# Stepwise mutation of an antibody Fv against a sigma-70 domain protein

The starting design was an antibody Fv modelled against an RNA polymerase sigma-70 domain-containing protein from Bacillaceae. All structures and outcomes described here came from prediction rather than experiment. Residues are numbered sequentially along each chain.

Target sequence: MQSLNYEDQALWARWKEWKDPAAGDDLMRRYMPLVTYHVGRISIGLPKSVHKEDLISLGMLGLYDALEKFDPGRDLKFDTYASFRIRGAIIDGLRKEDWLPRTSREKKKK

Starting design: VH: EVQLVQSGAEVKKPGESLRISCKGSGYTFTKYVISWVRQMPGKGLEWMGRISPKGSNTNYSPSFQGHVTLSADKSISTAYLQWSSLKASDTAIYYCARQLQPYDDVLGSWGQGTLVTVSS VL: DIQMTQSPSSLSASVGDRVTITCRASQSVFRYLNWYQQKPGKAPKLLIYAADNLQSGVPSRFSGRLSGTDFTLTISSLQPEDFATYYCQQILSLPDTFGQGTKVEIK

This is the structural model for those sequences.
Amino acid sequence: MQSLNYEDQALWARWKEWKDPAAGDDLMRRYMPLVTYHVGRISIGLPKSVHKEDLISLGMLGLYDALEKFDPGRDLKFDTYASFRIRGAIIDGLRKEDWLPRTSREKKKK
Amino acid sequence: EVQLVQSGAEVKKPGESLRISCKGSGYTFTKYVISWVRQMPGKGLEWMGRISPKGSNTNYSPSFQGHVTLSADKSISTAYLQWSSLKASDTAIYYCARQLQPYDDVLGSWGQGTLVTVSS
Amino acid sequence: DIQMTQSPSSLSASVGDRVTITCRASQSVFRYLNWYQQKPGKAPKLLIYAADNLQSGVPSRFSGRLSGTDFTLTISSLQPEDFATYYCQQILSLPDTFGQGTKVEIK
Repeated sequence: MQSLNYEDQALWARWKEWKDPAAGDDLMRRYMPLVTYHVGRISIGLPKSVHKEDLISLGMLGLYDALEKFDPGRDLKFDTYASFRIRGAIIDGLRKEDWLPRTSREKKKK
Repeated sequence: EVQLVQSGAEVKKPGESLRISCKGSGYTFTKYVISWVRQMPGKGLEWMGRISPKGSNTNYSPSFQGHVTLSADKSISTAYLQWSSLKASDTAIYYCARQLQPYDDVLGSWGQGTLVTVSS
Repeated sequence: DIQMTQSPSSLSASVGDRVTITCRASQSVFRYLNWYQQKPGKAPKLLIYAADNLQSGVPSRFSGRLSGTDFTLTISSLQPEDFATYYCQQILSLPDTFGQGTKVEIK
């Protein structure tokens, strides 16, 4: 997908120009399947002790960061940009959490 | 060169067990997920599931969950598709396929297929 | 499950023709759609991944496009070796699902 349709352009304008929380929520909901996709692809290569819920939470932070930083006027497709940010957030979180038991959920400062 | 070589054709009766194999070569077997795809005679492609050979983690299509088992033996770079009790409706060609790159289910390399015939 | 609907189910064409095959997803798959070619008696072969990226070794007459949930595979000038069945596949959501296929035949 190279360009946004009319409805998407309006939604992105509300978010980027006005920081409209409803627009942000709508964008998060529209792109949440990317988070699920990347969690599914990463989790198949991980020990079963790594909880999917934690990966989803990390991926959602990555998606939100992508919404904050993406420029809708550039020629880069958002789903491509968001995928880099989502994967990066999950991997960074795994590095920080690899040294701690899942049950504690406490992170050791690195 | 990446190659996936599957075991030969099988003729079976309903209720019999079967395990067919897919041997990978030309790459690090444990780095790539293997998917299995069914093609019934004259029909299209159906994704059955996938396995990560490193930890034997699997995902199954709901249509095949409980009917087939995916496994791998990483010491011989081989993935397996297994039935404990074949049905006549299992008559099909079965393909194994490897990811183009680690991570996604883009099926970049395919085995030659294994014809399984199940009839009385 | 995400349904992939291909059209047409078959078509007849001559060498040199421009051929377009359509695949529609029942819900958004973003760009997570691939195209495969299958010749009789052979395994499928990857043509296009991520909607519009040409796999290595695939001729430039093949191209992919997407608009919303509609995906197209185009062969700009059909060659004798292009007579085959073509499948789309979504990989966004498990289970992966294929379209029903489009058979391209000699007119």

The Fv sat across a largely helical surface. Heavy-chain V33, R50, S52 and N57 surrounded target I44, with N57 hydrogen-bonding to the backbone of target I44 and L46. Heavy-chain Y103 lay against target H38, R41, I42 and R87. Target R41 formed salt bridges with heavy-chain D105 and light-chain D96, but also lay near the like charge of heavy-chain R50.

Light-chain F30, Y32 and L92 covered a hydrophobic patch made of target Y31, L34 and Y37. Nearby, light-chain R31 rested against the similarly positive target K77. Each candidate was made from the best design available at the time, called the working design, and compared with it.

## 1. Light-chain L92A

Light-chain L92A was strongly disfavored by the calculation and was not kept. The CDR-L3 leucine had rested against target Y37, whereas the alanine candidate could not be placed reliably on the target. Trimming the side chain to a methyl group probably removed useful hydrophobic contact.

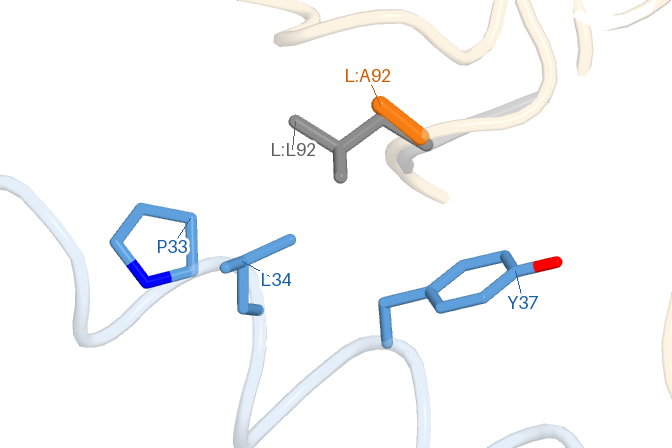
Light-chain L92A laid onto the earlier pose near target P33, L34 and Y37, with the old side chain gray, the new one orange and target residues blue. Only one of the repeated predictions is pictured each time, with dashes for its possible hydrogen bonds; the text counts only contacts that most of the models share.

## 2. Heavy-chain D104W and light-chain F30H

Together, heavy-chain D104W and light-chain F30H were predicted to be highly deleterious, and both were dropped. D104 in CDR-H3 had only grazed target Y37 and R41, while F30 in CDR-L1 had contacted target Y31, L34 and D79. No dependable binding mode emerged. Either the bulky tryptophan or the more polar histidine could have been responsible.

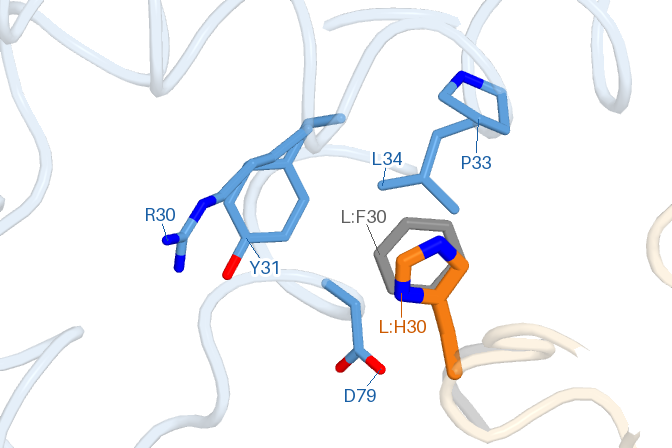
Light-chain F30H laid onto the earlier pose, with target Y31, P33, L34 and D79.

## 3. Heavy-chain V33P and light-chain Y32H

The calculation strongly disfavored heavy-chain V33P combined with light-chain Y32H, leaving the working design unchanged. V33 in CDR-H1 had touched target I44, and Y32 in CDR-L1 had covered target L34 and Y37 while hydrogen-bonding to S83. The candidate's position was uncertain. Proline removes a backbone hydrogen-bond donor and histidine lacks tyrosine's reach, but their effects could not be separated.

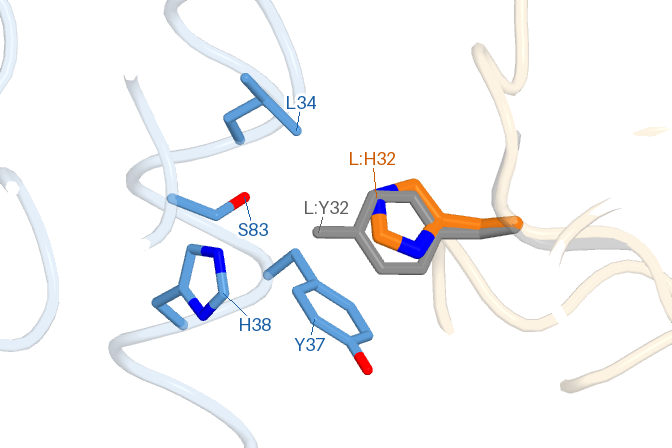
Light-chain Y32H laid onto the earlier pose, with target L34, Y37, H38 and S83.

## 4. Heavy-chain G55Y

Heavy-chain G55Y was predicted to be highly beneficial and became the working design. The CDR-H2 glycine had made no steady contact, whereas tyrosine lay against target G45, L46 and P47, where a helix runs into a loop. Flat rings sit well on glycine and proline, which plausibly explains the gain. Heavy-chain S52 also gained a hydrogen bond to the target I44 backbone, and heavy-chain N57 one to target K48, although heavy-chain V33 loosened its contact with I44.

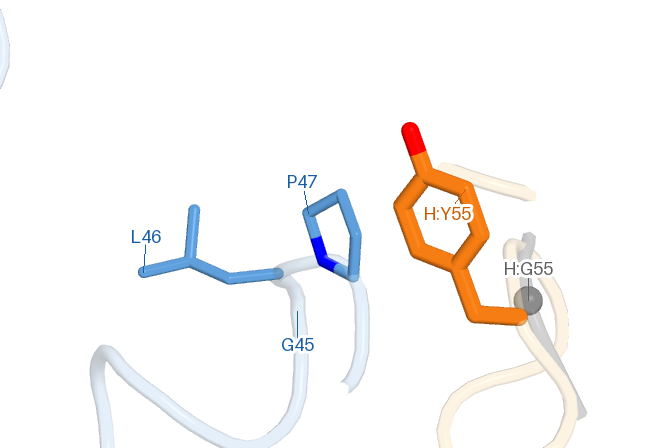
Heavy-chain G55Y, shown with target G45, L46 and P47.

## 5. Heavy-chain S52I

Heavy-chain S52I was strongly disfavored by the calculation and was discarded. The CDR-H2 serine had touched target I44 and hydrogen-bonded to its backbone; with isoleucine, no credible arrangement was found. Although I44 is hydrophobic, this position appeared to suit a small polar residue, since isoleucine adds bulk and cannot make the side-chain hydrogen bond.

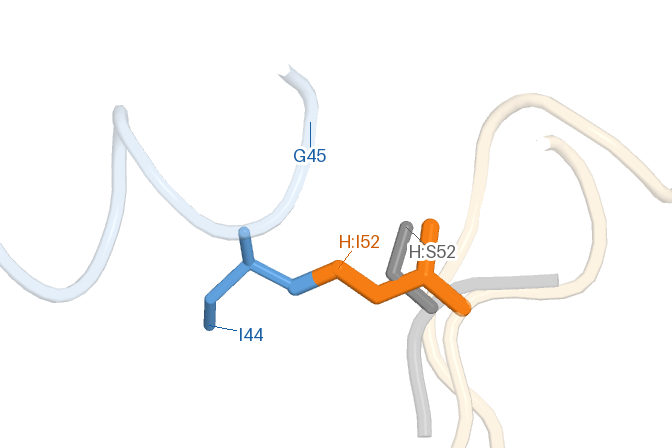
Heavy-chain S52I, shown with target I44 and G45.

## 6. Heavy-chain R50H and light-chain F30W

Pairing heavy-chain R50H with light-chain F30W was predicted to be highly deleterious, so neither was retained. The CDR-H2 histidine kept contact with target I44 but lost both the contact and the close like-charge pairing with R41. The tryptophan covered target Y31, P33 and L34 but no longer met D79. Heavy-chain N57 lost its bond to target K48, and light-chain L92 its contact with target P33. The decline could not be assigned to either mutation alone.

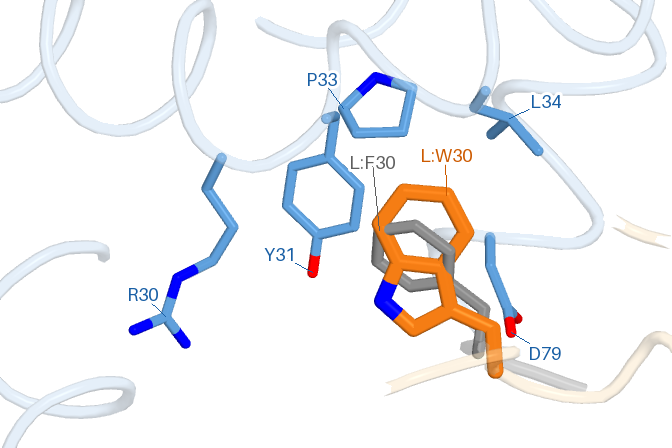
Light-chain F30W, shown with target Y31, P33, L34 and D79.

## 7. Light-chain L92S

The calculation disfavored light-chain L92S, and leucine stayed. In the working design L92 lay against target P33 and Y37, whereas serine only brushed Y37 and R41. Among other shifts, light-chain F30 lost contact with target D79, and heavy-chain R50 gained a bond to the target G40 backbone. As with alanine, a short side chain seemed unable to cover the hydrophobic patch.

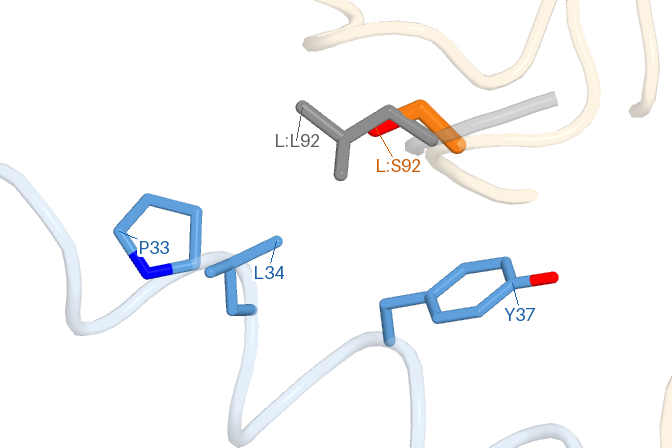
Light-chain L92S, shown with target P33, L34 and Y37.

## 8. Heavy-chain V33I

Heavy-chain V33I was predicted to be neutral and was not adopted. The larger isoleucine turned a marginal contact with target I44 into a firm one. However, heavy-chain R50 lost contact with target R41, and light-chain Y32 lost a hydrogen bond to target H38, which may have offset the local gain.

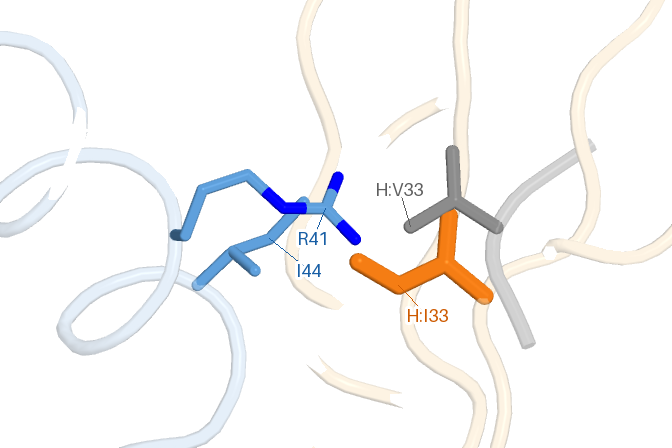
Heavy-chain V33I, shown with target R41 and I44.

## 9. Heavy-chain D104L

Heavy-chain D104L was strongly disfavored by the calculation and was set aside. The aspartate had only skimmed target Y37, yet the leucine candidate had no reliable placement. Direct contacts did not explain this result. Aspartate may support the shape of CDR-H3 or complement the nearby positive charge, which would also fit the outcome of the candidate containing D104W.

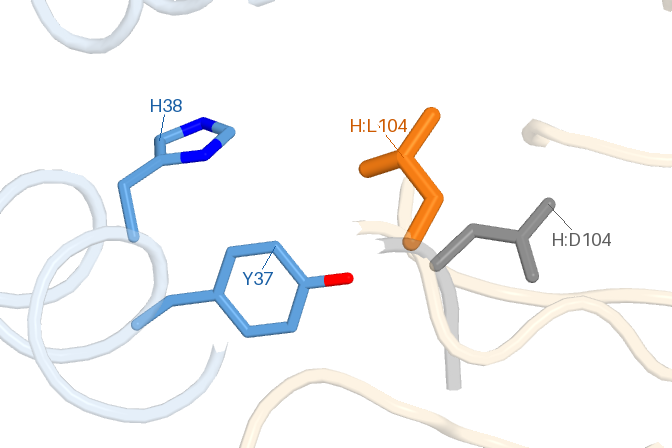
Heavy-chain D104L, shown with target Y37 and H38.

## 10. Heavy-chain Y55F

The calculation was indifferent to heavy-chain Y55F, so tyrosine remained. Phenylalanine kept the contacts with target G45, L46 and P47, although light-chain Y32 lost its bond to target H38. The advantage over glycine therefore seemed to come from the ring, with little contribution from the hydroxyl.

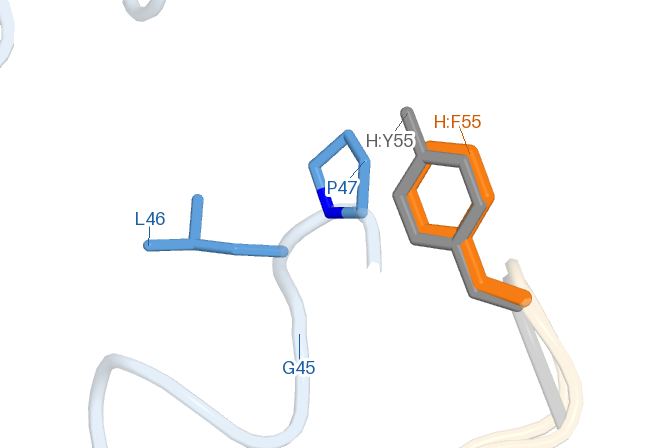
Heavy-chain Y55F, shown with target G45, L46 and P47.

## 11. Light-chain D96K

Light-chain D96K was predicted to be highly deleterious and was not carried forward. This CDR-L3 aspartate no longer made steady target contact in the working design, and lysine merely grazed target Y37. The heavy chain lost contacts from R50 to target R41, N57 to target K48 and Y103 to target R87, although the Y103 backbone gained a bond to R41. Reversing the charge near R41, the aspartate's original salt-bridge partner, probably made the region too positive.

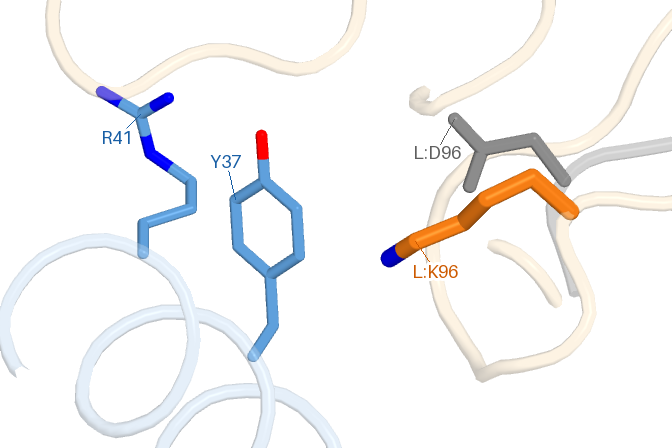
Light-chain D96K, shown with target Y37 and R41.

## 12. Light-chain L92V

Light-chain L92V was disfavored by the calculation, and the working design stood. Valine made only glancing contact with target P33, Y37 and R41, and hydrogen bonds to target H38 and K48 and a contact with R87 were lost elsewhere. Taken with alanine and serine, this suggested that the position needed leucine's reach and that hydrophobicity alone was insufficient.

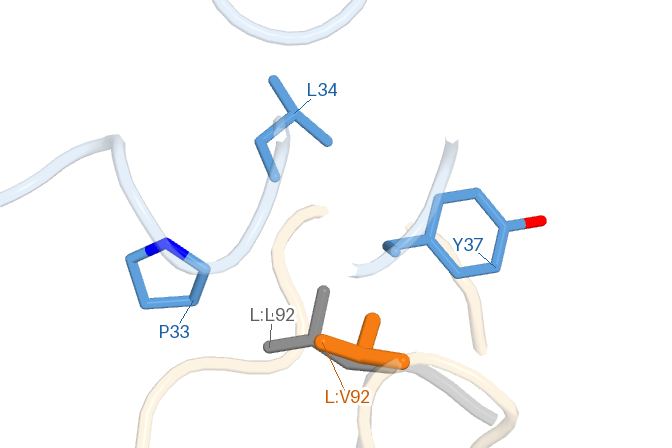
Light-chain L92V, shown with target P33, L34 and Y37.

## 13. Heavy-chain P102W and light-chain R31S

The calculation favored heavy-chain P102W together with light-chain R31S, and both entered the working design. In CDR-H3, tryptophan reached target I91 where proline had made no steady contact. In CDR-L1, serine removed the like charge beside target K77, kept the backbone hydrogen bond to target D79 and added a side-chain bond to it. Contacts with target Y37, I42 and K48 were lost elsewhere. Both new hydrophobic contact and reduced repulsion were plausible benefits, but neither mutation was tested alone.

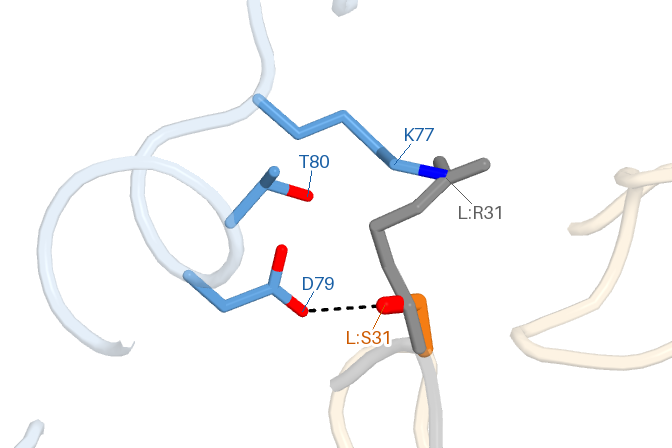
Light-chain R31S, shown with target K77, D79 and T80.

## 14. Light-chain S31K

Light-chain S31K was predicted to be deleterious, so serine was retained. Lysine hydrogen-bonded to target T80 but gave up the contact with K77 and the bonds to D79. Light-chain L92 regained target Y37, while the heavy-chain D105 backbone lost its bond to that residue. A short hydroxyl side chain seemed to fit beside K77 and D79 better than a long, positive one.

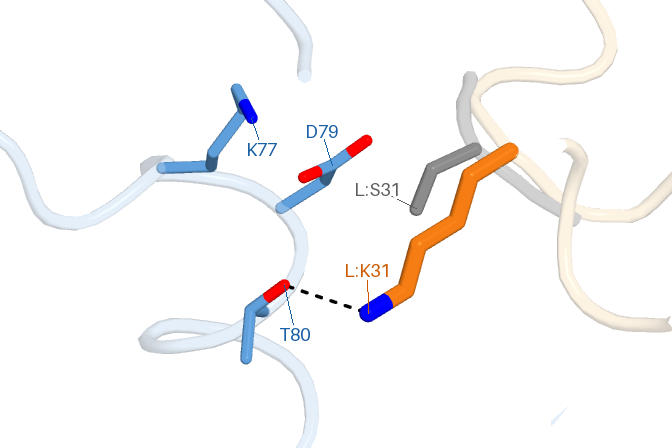
Light-chain S31K, shown with target K77, D79 and T80.

## 15. Heavy-chain Q99P

Heavy-chain Q99P was favored by the calculation and joined the working design. Glutamine and proline both sat at the fringe of target R41, and the only contact gained was between heavy-chain V33 and target I44. The mutated residue's own contacts did not account for the benefit. Proline may have restrained the base of CDR-H3 in a suitable conformation.

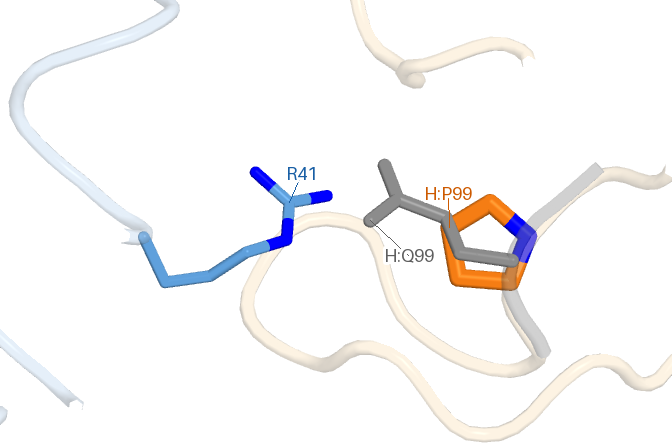
Heavy-chain Q99P, shown with target R41.

## 16. Heavy-chain R50K

A neutral effect was predicted for heavy-chain R50K, and arginine stayed. Lysine likewise touched target I44 and held a positive charge near R41, while heavy-chain D105 gained a hydrogen bond to target Y37. The two long, basic side chains appeared interchangeable here.

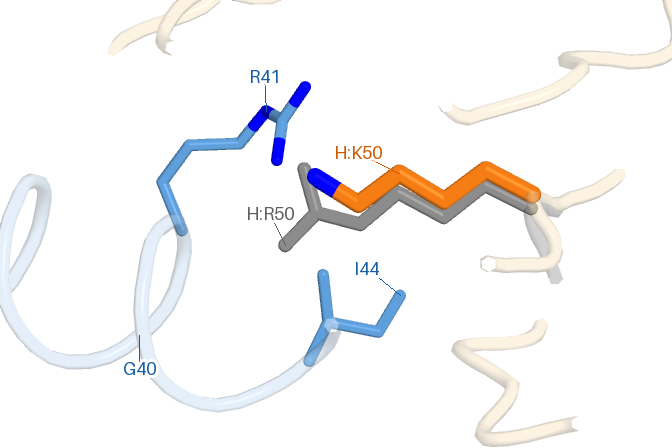
Heavy-chain R50K, shown with target G40, R41 and I44.

## 17. Heavy-chain N59Y

The calculation disfavored heavy-chain N59Y, which was not kept. The CDR-H2 asparagine had lightly touched target I44, but tyrosine found no steady partner. Heavy-chain D105 gained contact with target R41, while heavy-chain N57 stopped resting against I44. The ring may have disturbed its neighbor without supplying a contact of its own.

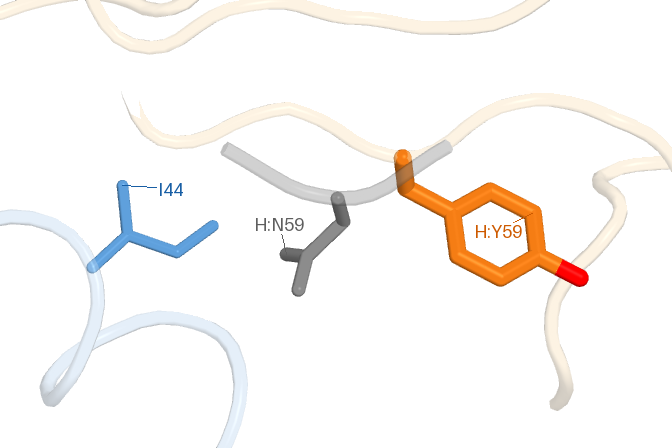
Heavy-chain N59Y, shown with target I44.

## The resulting design

The best design overall was candidate 15, carrying heavy-chain G55Y, Q99P and P102W and light-chain R31S. The calculation strongly favored it over the starting design and modelled its interface with confidence.

Final design: VH: EVQLVQSGAEVKKPGESLRISCKGSGYTFTKYVISWVRQMPGKGLEWMGRISPKYSNTNYSPSFQGHVTLSADKSISTAYLQWSSLKASDTAIYYCARPLQWYDDVLGSWGQGTLVTVSS VL: DIQMTQSPSSLSASVGDRVTITCRASQSVFSYLNWYQQKPGKAPKLLIYAADNLQSGVPSRFSGRLSGTDFTLTISSLQPEDFATYYCQQILSLPDTFGQGTKVEIK

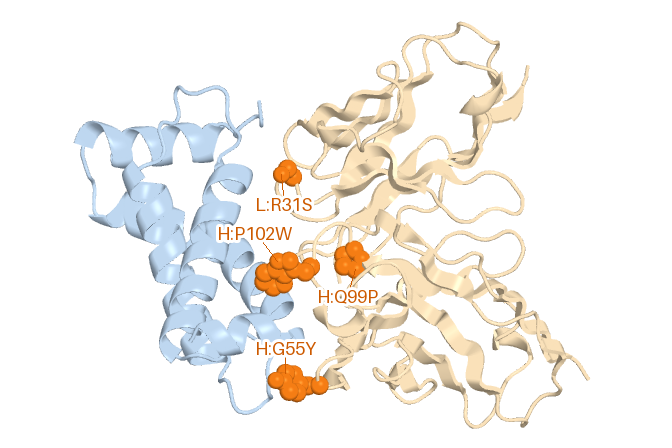
The whole final complex, with the target pale blue, the binder pale orange and side chains that differ from the start as orange spheres.

## What the predictions favored for this target

The predictions favored an aromatic ring, tyrosine or phenylalanine, at heavy-chain 55 against target G45, L46 and P47. Around target I44, they favored keeping the small polar heavy-chain S52 and N59, alongside the backbone-bonding N57. Heavy-chain 33 accepted valine or isoleucine, and heavy-chain 50 arginine or lysine.

Target R41 was held by a salt bridge from heavy-chain D105 and by the backbone of heavy-chain W102 and D104. Heavy-chain W102 and Y103 extended the interface to target I91 and R87, and proline was preferred to glutamine at heavy-chain 99.

The hydrophobic patch at target Y31, P33, L34 and Y37 was covered by light-chain F30, Y32 and L92, although the two aromatics were only varied alongside other mutations. Near target K77 and D79, the predictions favored serine at light-chain 31, in a design where light-chain D52 formed a salt bridge with K77.

The changes to avoid were shortening light-chain L92, placing bulky residues at heavy-chain 52 or 59, making heavy-chain 104 hydrophobic, and putting lysine at light-chain 31 or 96. The aspartates at heavy-chain 104 and light-chain 96 appeared to matter even when they made little direct contact with the target.